Mutating a nanobody against a DUF7455 domain-containing protein

The target is a DUF7455 domain-containing protein from Actinomycetes.

Target sequence: MTTTASPDLTASALTAADRCDACGAQGYVRVLMDAGELIFCAHHARKHAETIDRVATHVHDETSKLYEPESAEA

Starting nanobody, numbered sequentially rather than by an antibody scheme: QVQLQESGGGLVQPGGSLRLSCAASGTILNSDFVGWYRQAPGKERELVASILLFGRINYAESVEGRFTISRDNVKNTLYLQMNSLKPEDTAMYYCRDLLYNSWGQGTQVTVSS

Structure prediction before any mutation:
């Protein structure tokens, strides 16, 4: 049993309070880089995917939540 | 490929000020992933200040309140205004474009009496 007294850089769960830095919509992607952090909605994460891949040291991606099975529409 | 050129370093006494400039040669994309880093002898390169997408600005705790990062998009130039300099700020200072993972050659800042 390890003793944990401090939070870590992996505290990355996103809530409704986490807003996309581009547009203010709910954030689903957290991008860490040595120069700082950004949060994106699914749209802007896709729009900036190549940039994110180039700059990120870590990406926490919760966009899978958008495919949950209750939003089917004709 | 973008080449970055730093300038403005030099020898300064404690409490002094310097302004570093970083200019790009060639075409600069409208990238908001730029920053200043420094490396003191025997230490790892560390972030000093950055400008990220959507105007997000970050500073290292050790320089906050003393250094100011800014960018002039017309001149394609990144600046670092350094005030209240201390001997611990002595280092080679580099500008970086994170999008292209491009580094400048560095400009030496030495703070000594």
């Amino acid at each position: 049993m390890t003793t944990t007294a401090s939070p870590d850089l992996t505290a990355s769960a996103l809530t409704a309070a986490d807003r996309c830095d581009a547009c203010g919509a709910q954030g689903y992607v957290r991008v860490l880089m040595d120069a700082g952090e950004l949060i994106f909605c699914a749209h802007h994460a896709r729009k900036h995917a190549e940039t994110i891949d180039r700059v990120a040291t870590h990406v926490h991606d919760e966009t899978s939540k958008l495919y949950e099975p209750e939003s089917a529409e004709a | 490929q973008v080449q970055l050129q730093e300038s403005g370093g030099g020898l300064v006494q404690p409490g002094g000020s310097l302004r570093l400039s970083c200019a790009a040669s060639g075409t600069i994309l409208n990238s908001d992933f730029v920053g200043w880093y420094r490396q003191a002898p025997g230490k790892e390169r560390e972030l000093v200040a950055s400008i990220l997408l959507f105007g997000r600005i970050n500073y290292a705790e050790s320089v906050e309140g003393r250094f100011t990062i800014s960018r002039d998009n017309v001149k394609n130039t990144l600046y670092l205004q350094m005030n209240s300099l201390k001997p611990e700020d002595t280092a080679m200072y580099y500008c970086r474009d994170l999008l292209y993972n491009s580094w400048g050659q560095g400009t030496q800042v030495t703070v000594s009496s």

Every structure and every effect on binding described here comes from a computational prediction, not a measurement.

Mutation L52Y — predicted effect: strongly unfavorable for binding. In the starting design, L52 sits in the binder's CDR2 loop and rests against target M33, A35 and G36. With tyrosine there, the binder has no reliable placement on the target. A plausible reading is that this close, largely nonpolar contact cannot take a rigid ring with a polar tip.

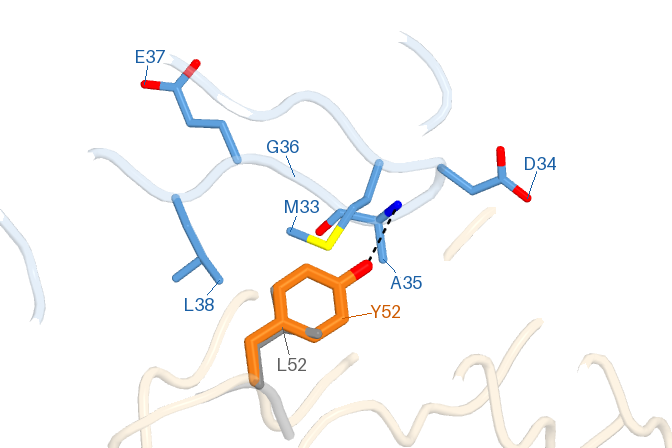
L52Y beside target residues M33 to L38, with the old side chain in gray, the new one in orange and the target in blue. Each close-up shows one of several predicted models, with close polar atoms joined by dashes; the text counts only contacts that most of the models share.

Following L52M, this binder is predicted to bind less tightly than the starting design. Methionine is hydrophobic like leucine, but longer, unbranched and more flexible, and its modelled complex is too uncertain to read contacts from. Hydrophobicity alone seems insufficient beside target M33, A35 and G36, and leucine stays.

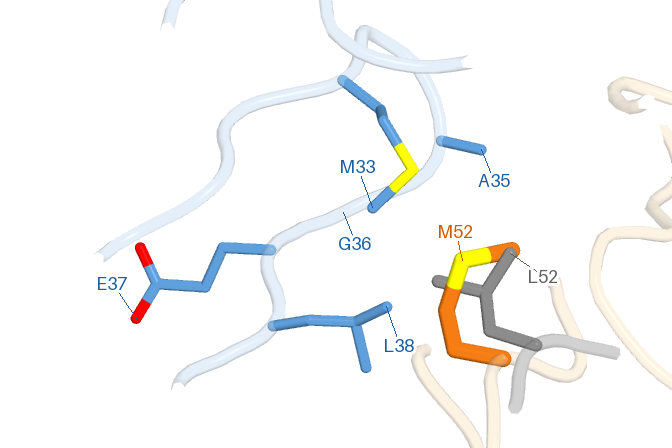
L52M with target M33, A35, G36, E37 and L38.

Honestly, the S50I mutant looks like a wash in the prediction. Binder S50, in CDR2, touches target A35 and hydrogen bonds to its backbone. Isoleucine keeps the touch but cannot make the bond. Elsewhere, binder L98 and L99 reach target V55, while binder Y37 stops packing against target D34 and binder L52 leaves target A35 and G36. The gains and losses may cancel, and the starting design is kept.

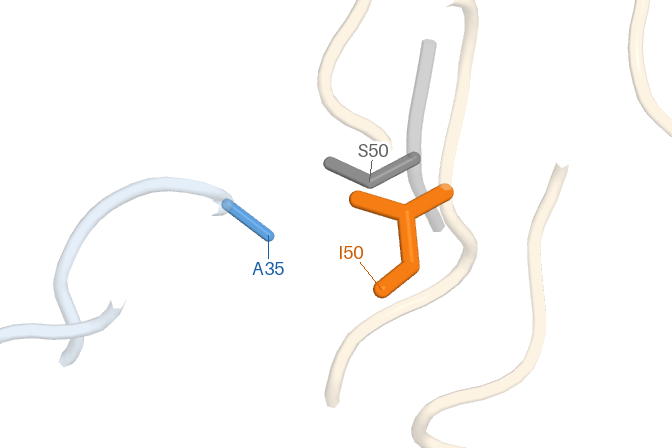
S50I next to target A35.

Mutation F54L — predicted effect: unfavorable for binding. The ring of binder F54, also in CDR2, lies against target D21, A22 and F40. The leucine mutant cannot be placed with confidence and is dropped. Leucine is nonpolar too, but it may be a poor substitute for a broad, flat ring next to an aromatic partner.

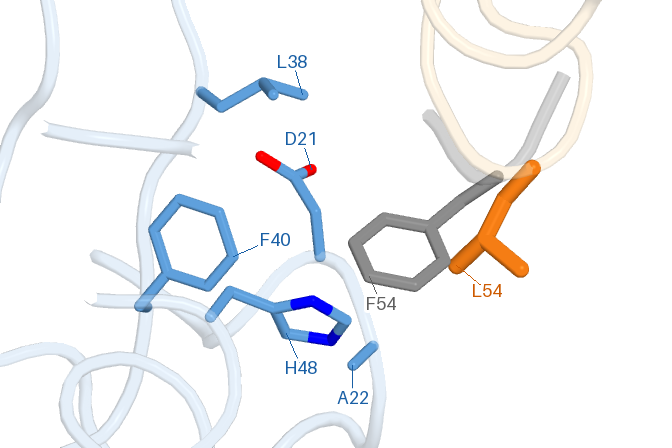
F54L laid onto the earlier design's pose, near target D21, A22, F40 and H48.

Following F33I and L98V together, this binder is expected to bind more tightly. In CDR1, F33 touches target M33, L38, T51 and V55, whereas the smaller I33 touches only V55. In CDR3, position 98 trades target A35 for V55. Binder L52 also loses target M33, and binder N58 loses its hydrogen bond to the backbone of target A35. These thinner contacts do not explain the gain, and neither mutation can take the credit alone. Both are carried forward in the best design so far.

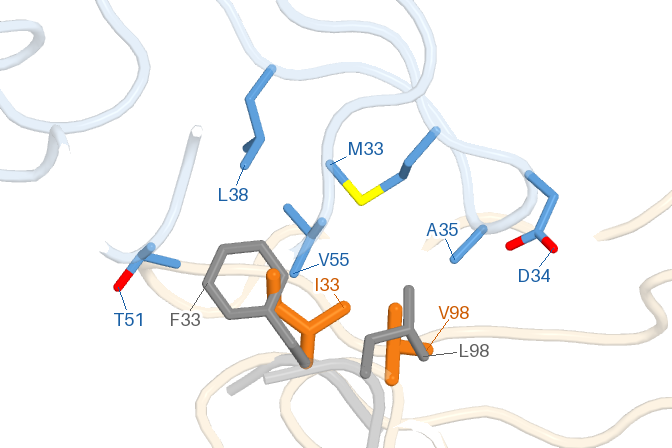
F33I and L98V with target M33, A35, L38, T51 and V55.

Honestly, the R56Y mutant looks like a step backward for predicted binding. In the best design so far, R56 of CDR2 lies against target D21 and L38 and forms a salt bridge with D21. Tyrosine still meets D21 but has no positive charge to pair with it, and it misses L38. The lost charge pair is a likely cost, which a new contact between binder L99 and target T51 does not offset.

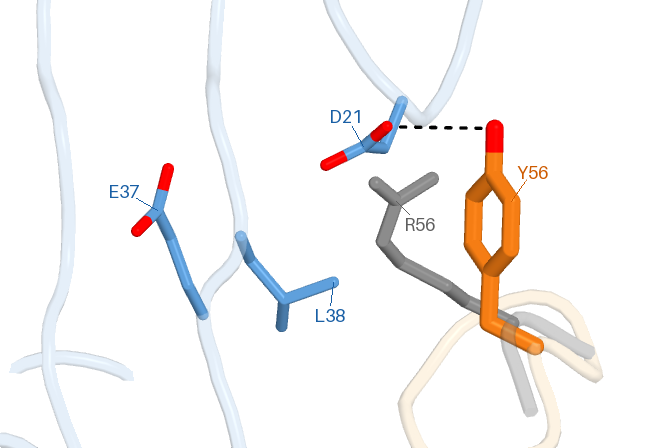
R56Y near target D21, E37 and L38.

Mutations L52I and Y100R — predicted effect: unfavorable for binding. Binder L52 now contacts target A35, G36 and L38; isoleucine keeps these and adds M33. In CDR3, Y100 only grazes target R54, and arginine in its place finds no lasting partner. Binder F54 gains target L38, while binder L99 stops packing against target R54. Repulsion between the arginines could matter, as could the altered branching at 52, but this mutant cannot separate them. Neither is kept.

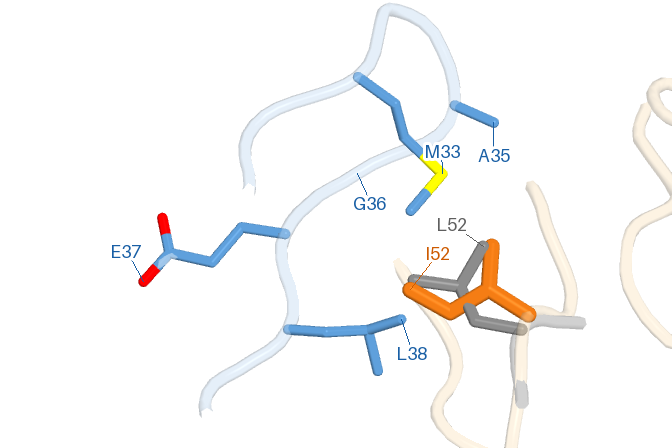
The L52I mutation with target M33, A35, G36 and L38.

Following I33K, this binder is predicted to bind far less tightly. Binder I33 makes a nonpolar contact with target V55, and the lysine mutant yields no trustworthy arrangement of the two proteins. Burying a charge without an opposite charge nearby is costly, which may be the difficulty on this hydrophobic part of the target.

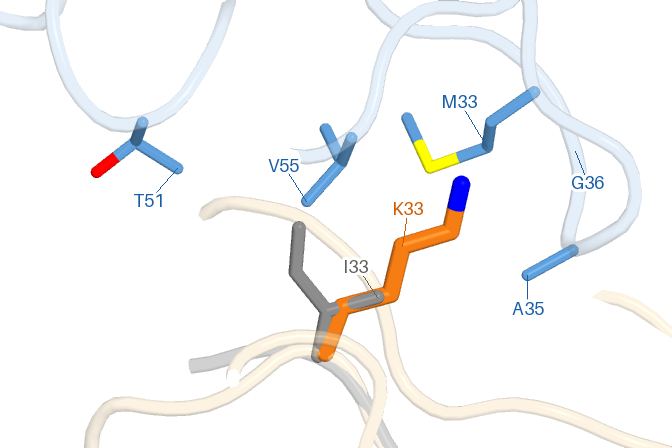
I33K laid onto the earlier design's pose, near target M33, T51 and V55.

Honestly, the R96L and L99V double mutant looks like a large step backward in the prediction. Both positions are in CDR3. Binder R96 forms a salt bridge with target D34, whereas leucine holds on to nothing, and the hydrogen bond from binder framework residue Y37 to target D34 disappears too. Binder V99, like L99, touches target R54 and makes a backbone hydrogen bond with it. Suspicion therefore falls on R96L, although it is not tested alone here.

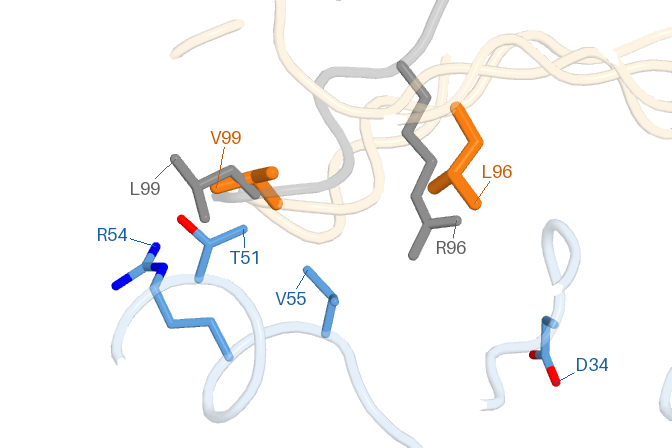
R96L and L99V with target D34, T51, R54 and V55.

Mutation L52T — predicted effect: strongly unfavorable for binding. Leucine spans target A35, G36 and L38, while the threonine mutant has no dependable binding geometry. Threonine is shorter, branches next to the backbone and carries a hydroxyl, so it probably offers neither the reach nor the nonpolar surface that this spot favors.

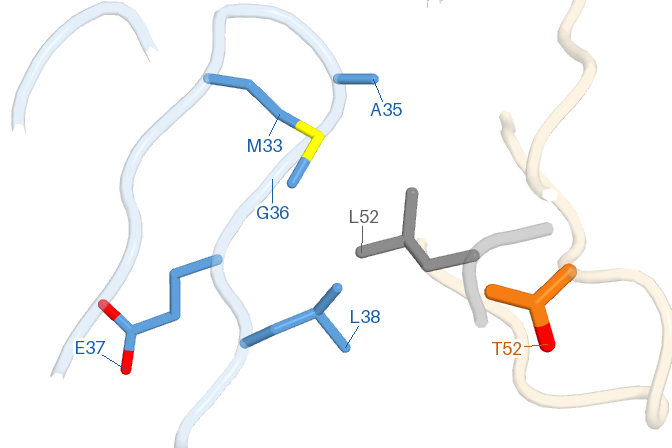
L52T laid onto the earlier design's pose, near target M33, A35, G36 and L38.

Following R96N, this binder is expected to bind much less tightly. Asparagine is polar, but it is short and neutral and cannot reproduce the salt bridge to target D34. The complex itself becomes uncertain. Because position 96 changes alone this time, the result strengthens the inference that the long, positively charged arginine anchors the binder.

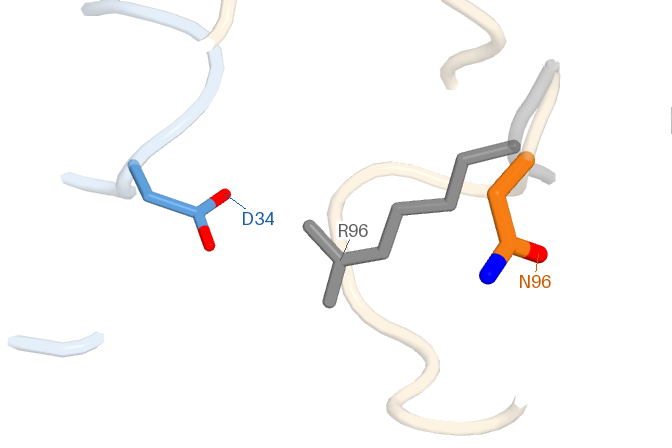
R96N laid onto the earlier design's pose, beside target D34.

Honestly, the F54I and Y100F double mutant looks like a major setback for computed binding. Beforehand, binder F54 covers target D21, A22, F40 and H48, and binder Y100 just brushes target R54. Afterward, the binder's position is too doubtful to assign contacts. Losing the ring at 54 is the likelier cause, given the F54L result, but removing the hydroxyl at 100 may contribute.

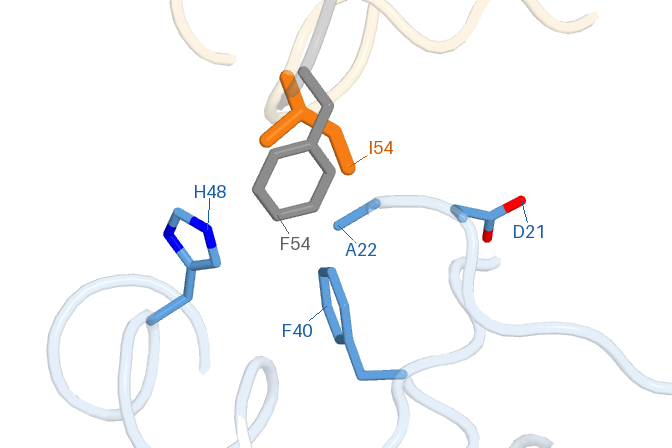
The F54I mutation with target D21, A22, F40 and H48.

Mutation L99T — predicted effect: favorable for binding. Binder L99 leans on target R54 and makes a backbone hydrogen bond with it. Threonine only skims target R54 and V55, while neighboring binder V98 gains contact with target A35. A smaller, more polar side chain may let CDR3 settle differently, though the contacts alone do not establish why it helps. T99 joins I33 and V98 in the best design so far.

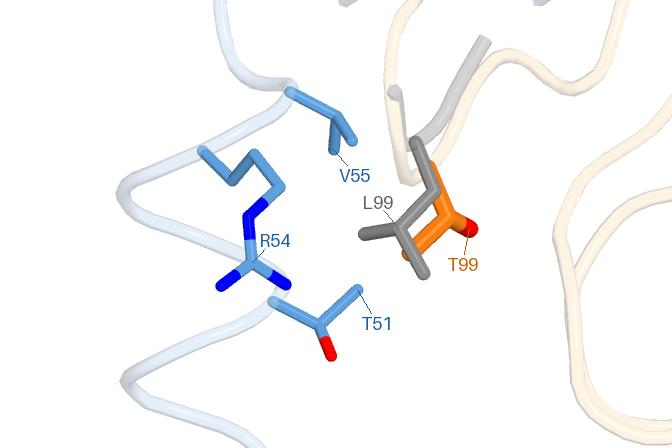
L99T with target T51, R54 and V55.

Following I33Y and F54G, this binder is predicted to bind less tightly. Binder I33 now touches target M33 and V55; tyrosine meets M33, L38 and T51 instead. Glycine at binder position 54 gives up the ring's whole patch except for a faint contact with target D21. Its neighbors may partly compensate, as binder L53 gains target A22 and H48 and binder L52 gains target M33, but binder Y100 loses target R54. The cost cannot be divided between the mutations, and both are dropped.

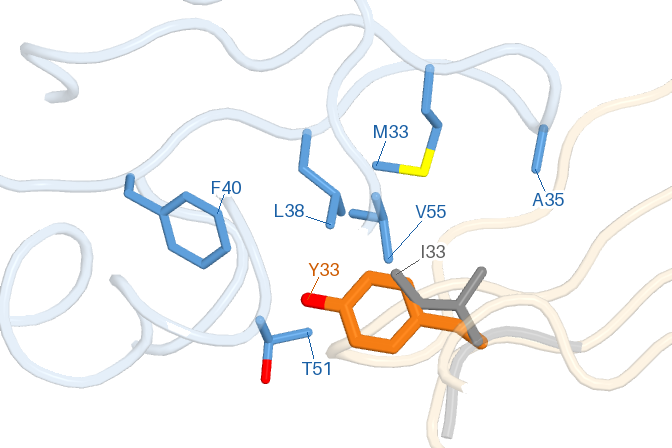
The I33Y mutation with target M33, L38, T51 and V55.

Honestly, the L52H mutant looks like a big step backward as modelled. Compared with leucine, histidine keeps target G36 and L38, adds M33, and hydrogen bonds to the backbone of target A35 and E37. Binder R56 also bonds to the backbone of target E37. However, neither position 52 nor binder S50 still packs against target A35. New hydrogen bonds need not be a net gain: polar groups must shed water to make them, and here that may cost more than it returns.

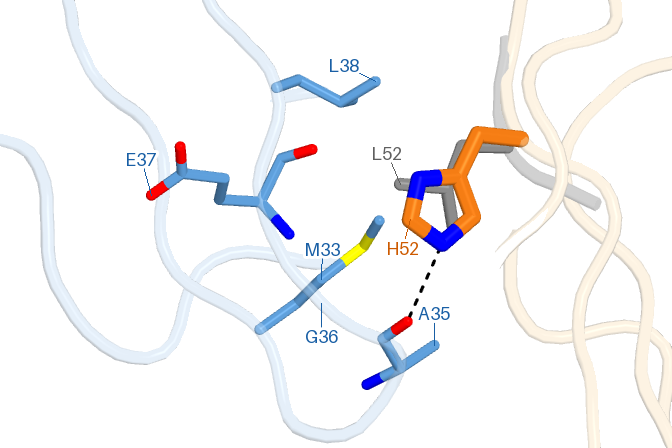
L52H with target M33, A35, G36, E37 and L38.

Mutation F54L, now made in the best design so far — predicted effect: strongly unfavorable for binding. This time the contacts can be read. Where phenylalanine covers target D21, A22, F40 and H48, leucine retains only A22. Binder L53 picks up target H48 without rescuing the mutant. Leucine falls short in both backgrounds, which suggests that it cannot match the ring's fit to this patch.

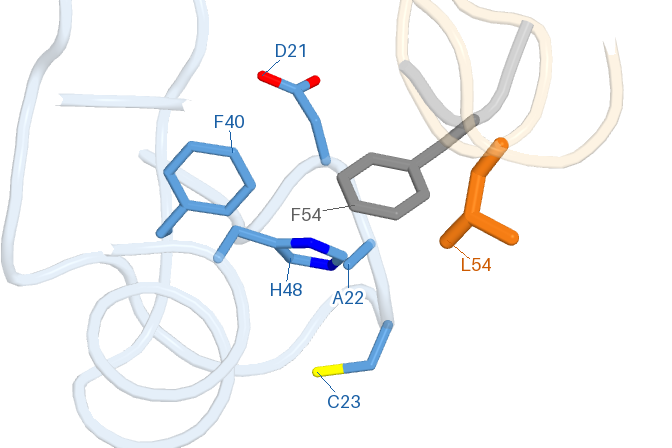
F54L with target D21, A22, C23, F40 and H48.

Following L52V, this binder is expected to bind far less tightly. Valine keeps leucine's contacts with target A35 and L38 and exchanges G36 for M33. So modest a shift does not account for so large a loss. Together with the other replacements at 52, it suggests that leucine's particular length and branching matter.

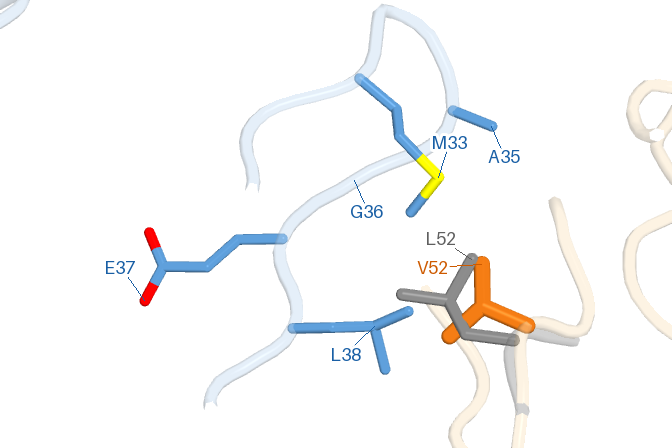
L52V with target M33, A35, G36 and L38.

Honestly, the I33Y mutant on its own looks like a step backward in the prediction. Tyrosine keeps isoleucine's contacts with target M33 and V55 and adds L38. Around it, binder L52 gains target M33, binder R56 gains target L38, binder L53 trades target L38 for H48, and binder V98 loses target A35. The bulky ring may push its neighbors into a poorer fit. Since I33Y is unfavorable even with F54 intact, its earlier pairing with F54G says little about the cost of glycine.

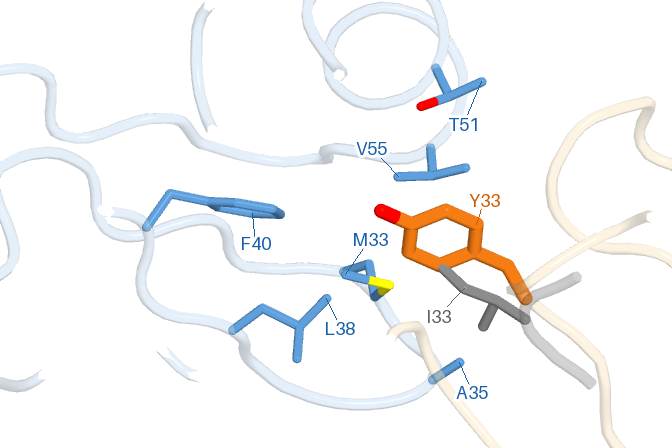
I33Y with target M33, A35, L38 and V55.

Mutation V98D — predicted effect: favorable for binding. Binder V98 rests against target A35 and V55, whereas aspartate makes only glancing contact with target D34, A35 and V55. The hydrogen bond from binder Y37 to target D34 is lost as well. The contacts do not explain the gain, particularly with a new negative charge near an acidic target residue. D98 is carried forward.

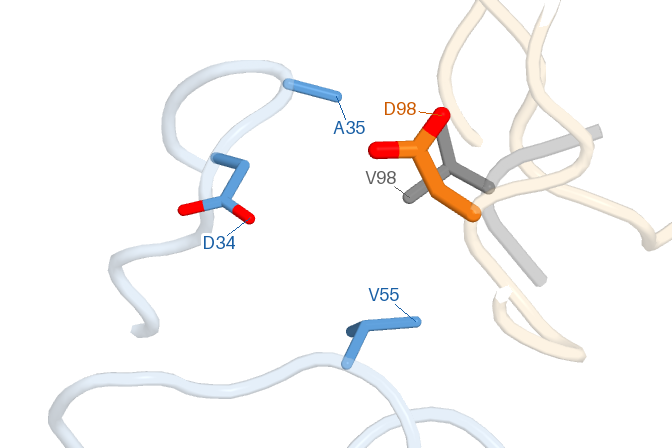
V98D with target D34, A35 and V55.

The best design overall carries F33I, L98D and L99T, with position 98 having passed through valine. It is predicted to bind far better than the starting design, and its interface is modelled with confidence.

Final sequence: QVQLQESGGGLVQPGGSLRLSCAASGTILNSDIVGWYRQAPGKERELVASILLFGRINYAESVEGRFTISRDNVKNTLYLQMNSLKPEDTAMYYCRDDTYNSWGQGTQVTVSS

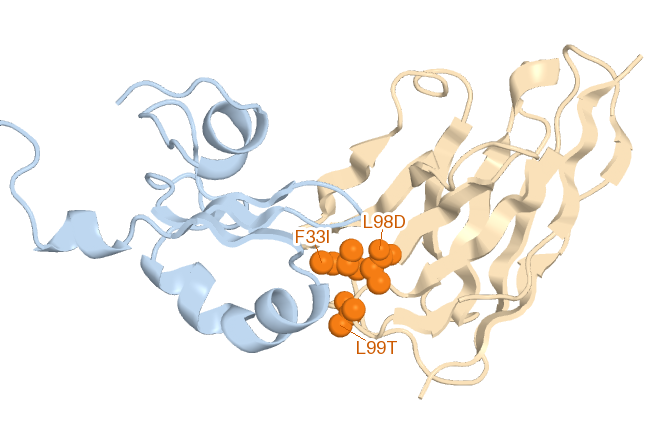
The whole final complex, with the target in pale blue, the binder in pale orange and the side chains that differ from the start as orange spheres.

The predictions favor a binder that preserves the hydrophobic residues of CDR2. Position 52 wants leucine against target A35 and L38: aromatic, polar and even other aliphatic replacements all fare worse, although isoleucine is tried only alongside another mutation. Position 54 favors phenylalanine over leucine for covering target D21, A22, F40 and H48. Between them, binder L53 meets target L38, F40 and H48, but it is never varied.

They also favor arginines facing the target's aspartates, with binder R96 paired to target D34 and binder R56 to target D21. Every neutral replacement tried at these positions comes with weaker predicted binding. Target A35 is another focus, touched by binder L47 and hydrogen bonded through its backbone by binder Y37, S50 and N58. Of these, only S50 is tested, and isoleucine does about as well there.

The predicted gains come from CDR1 and CDR3. Binder position 33 does best with a medium-sized nonpolar side chain, isoleucine, against target M33 and V55, so lysine and tyrosine are best avoided there. Positions 98 and 99 favor aspartate and threonine, small charged or polar residues that hardly engage the target. Adding contacts for their own sake is a poor guide on this surface, since several mutants that gain them are predicted to bind less well.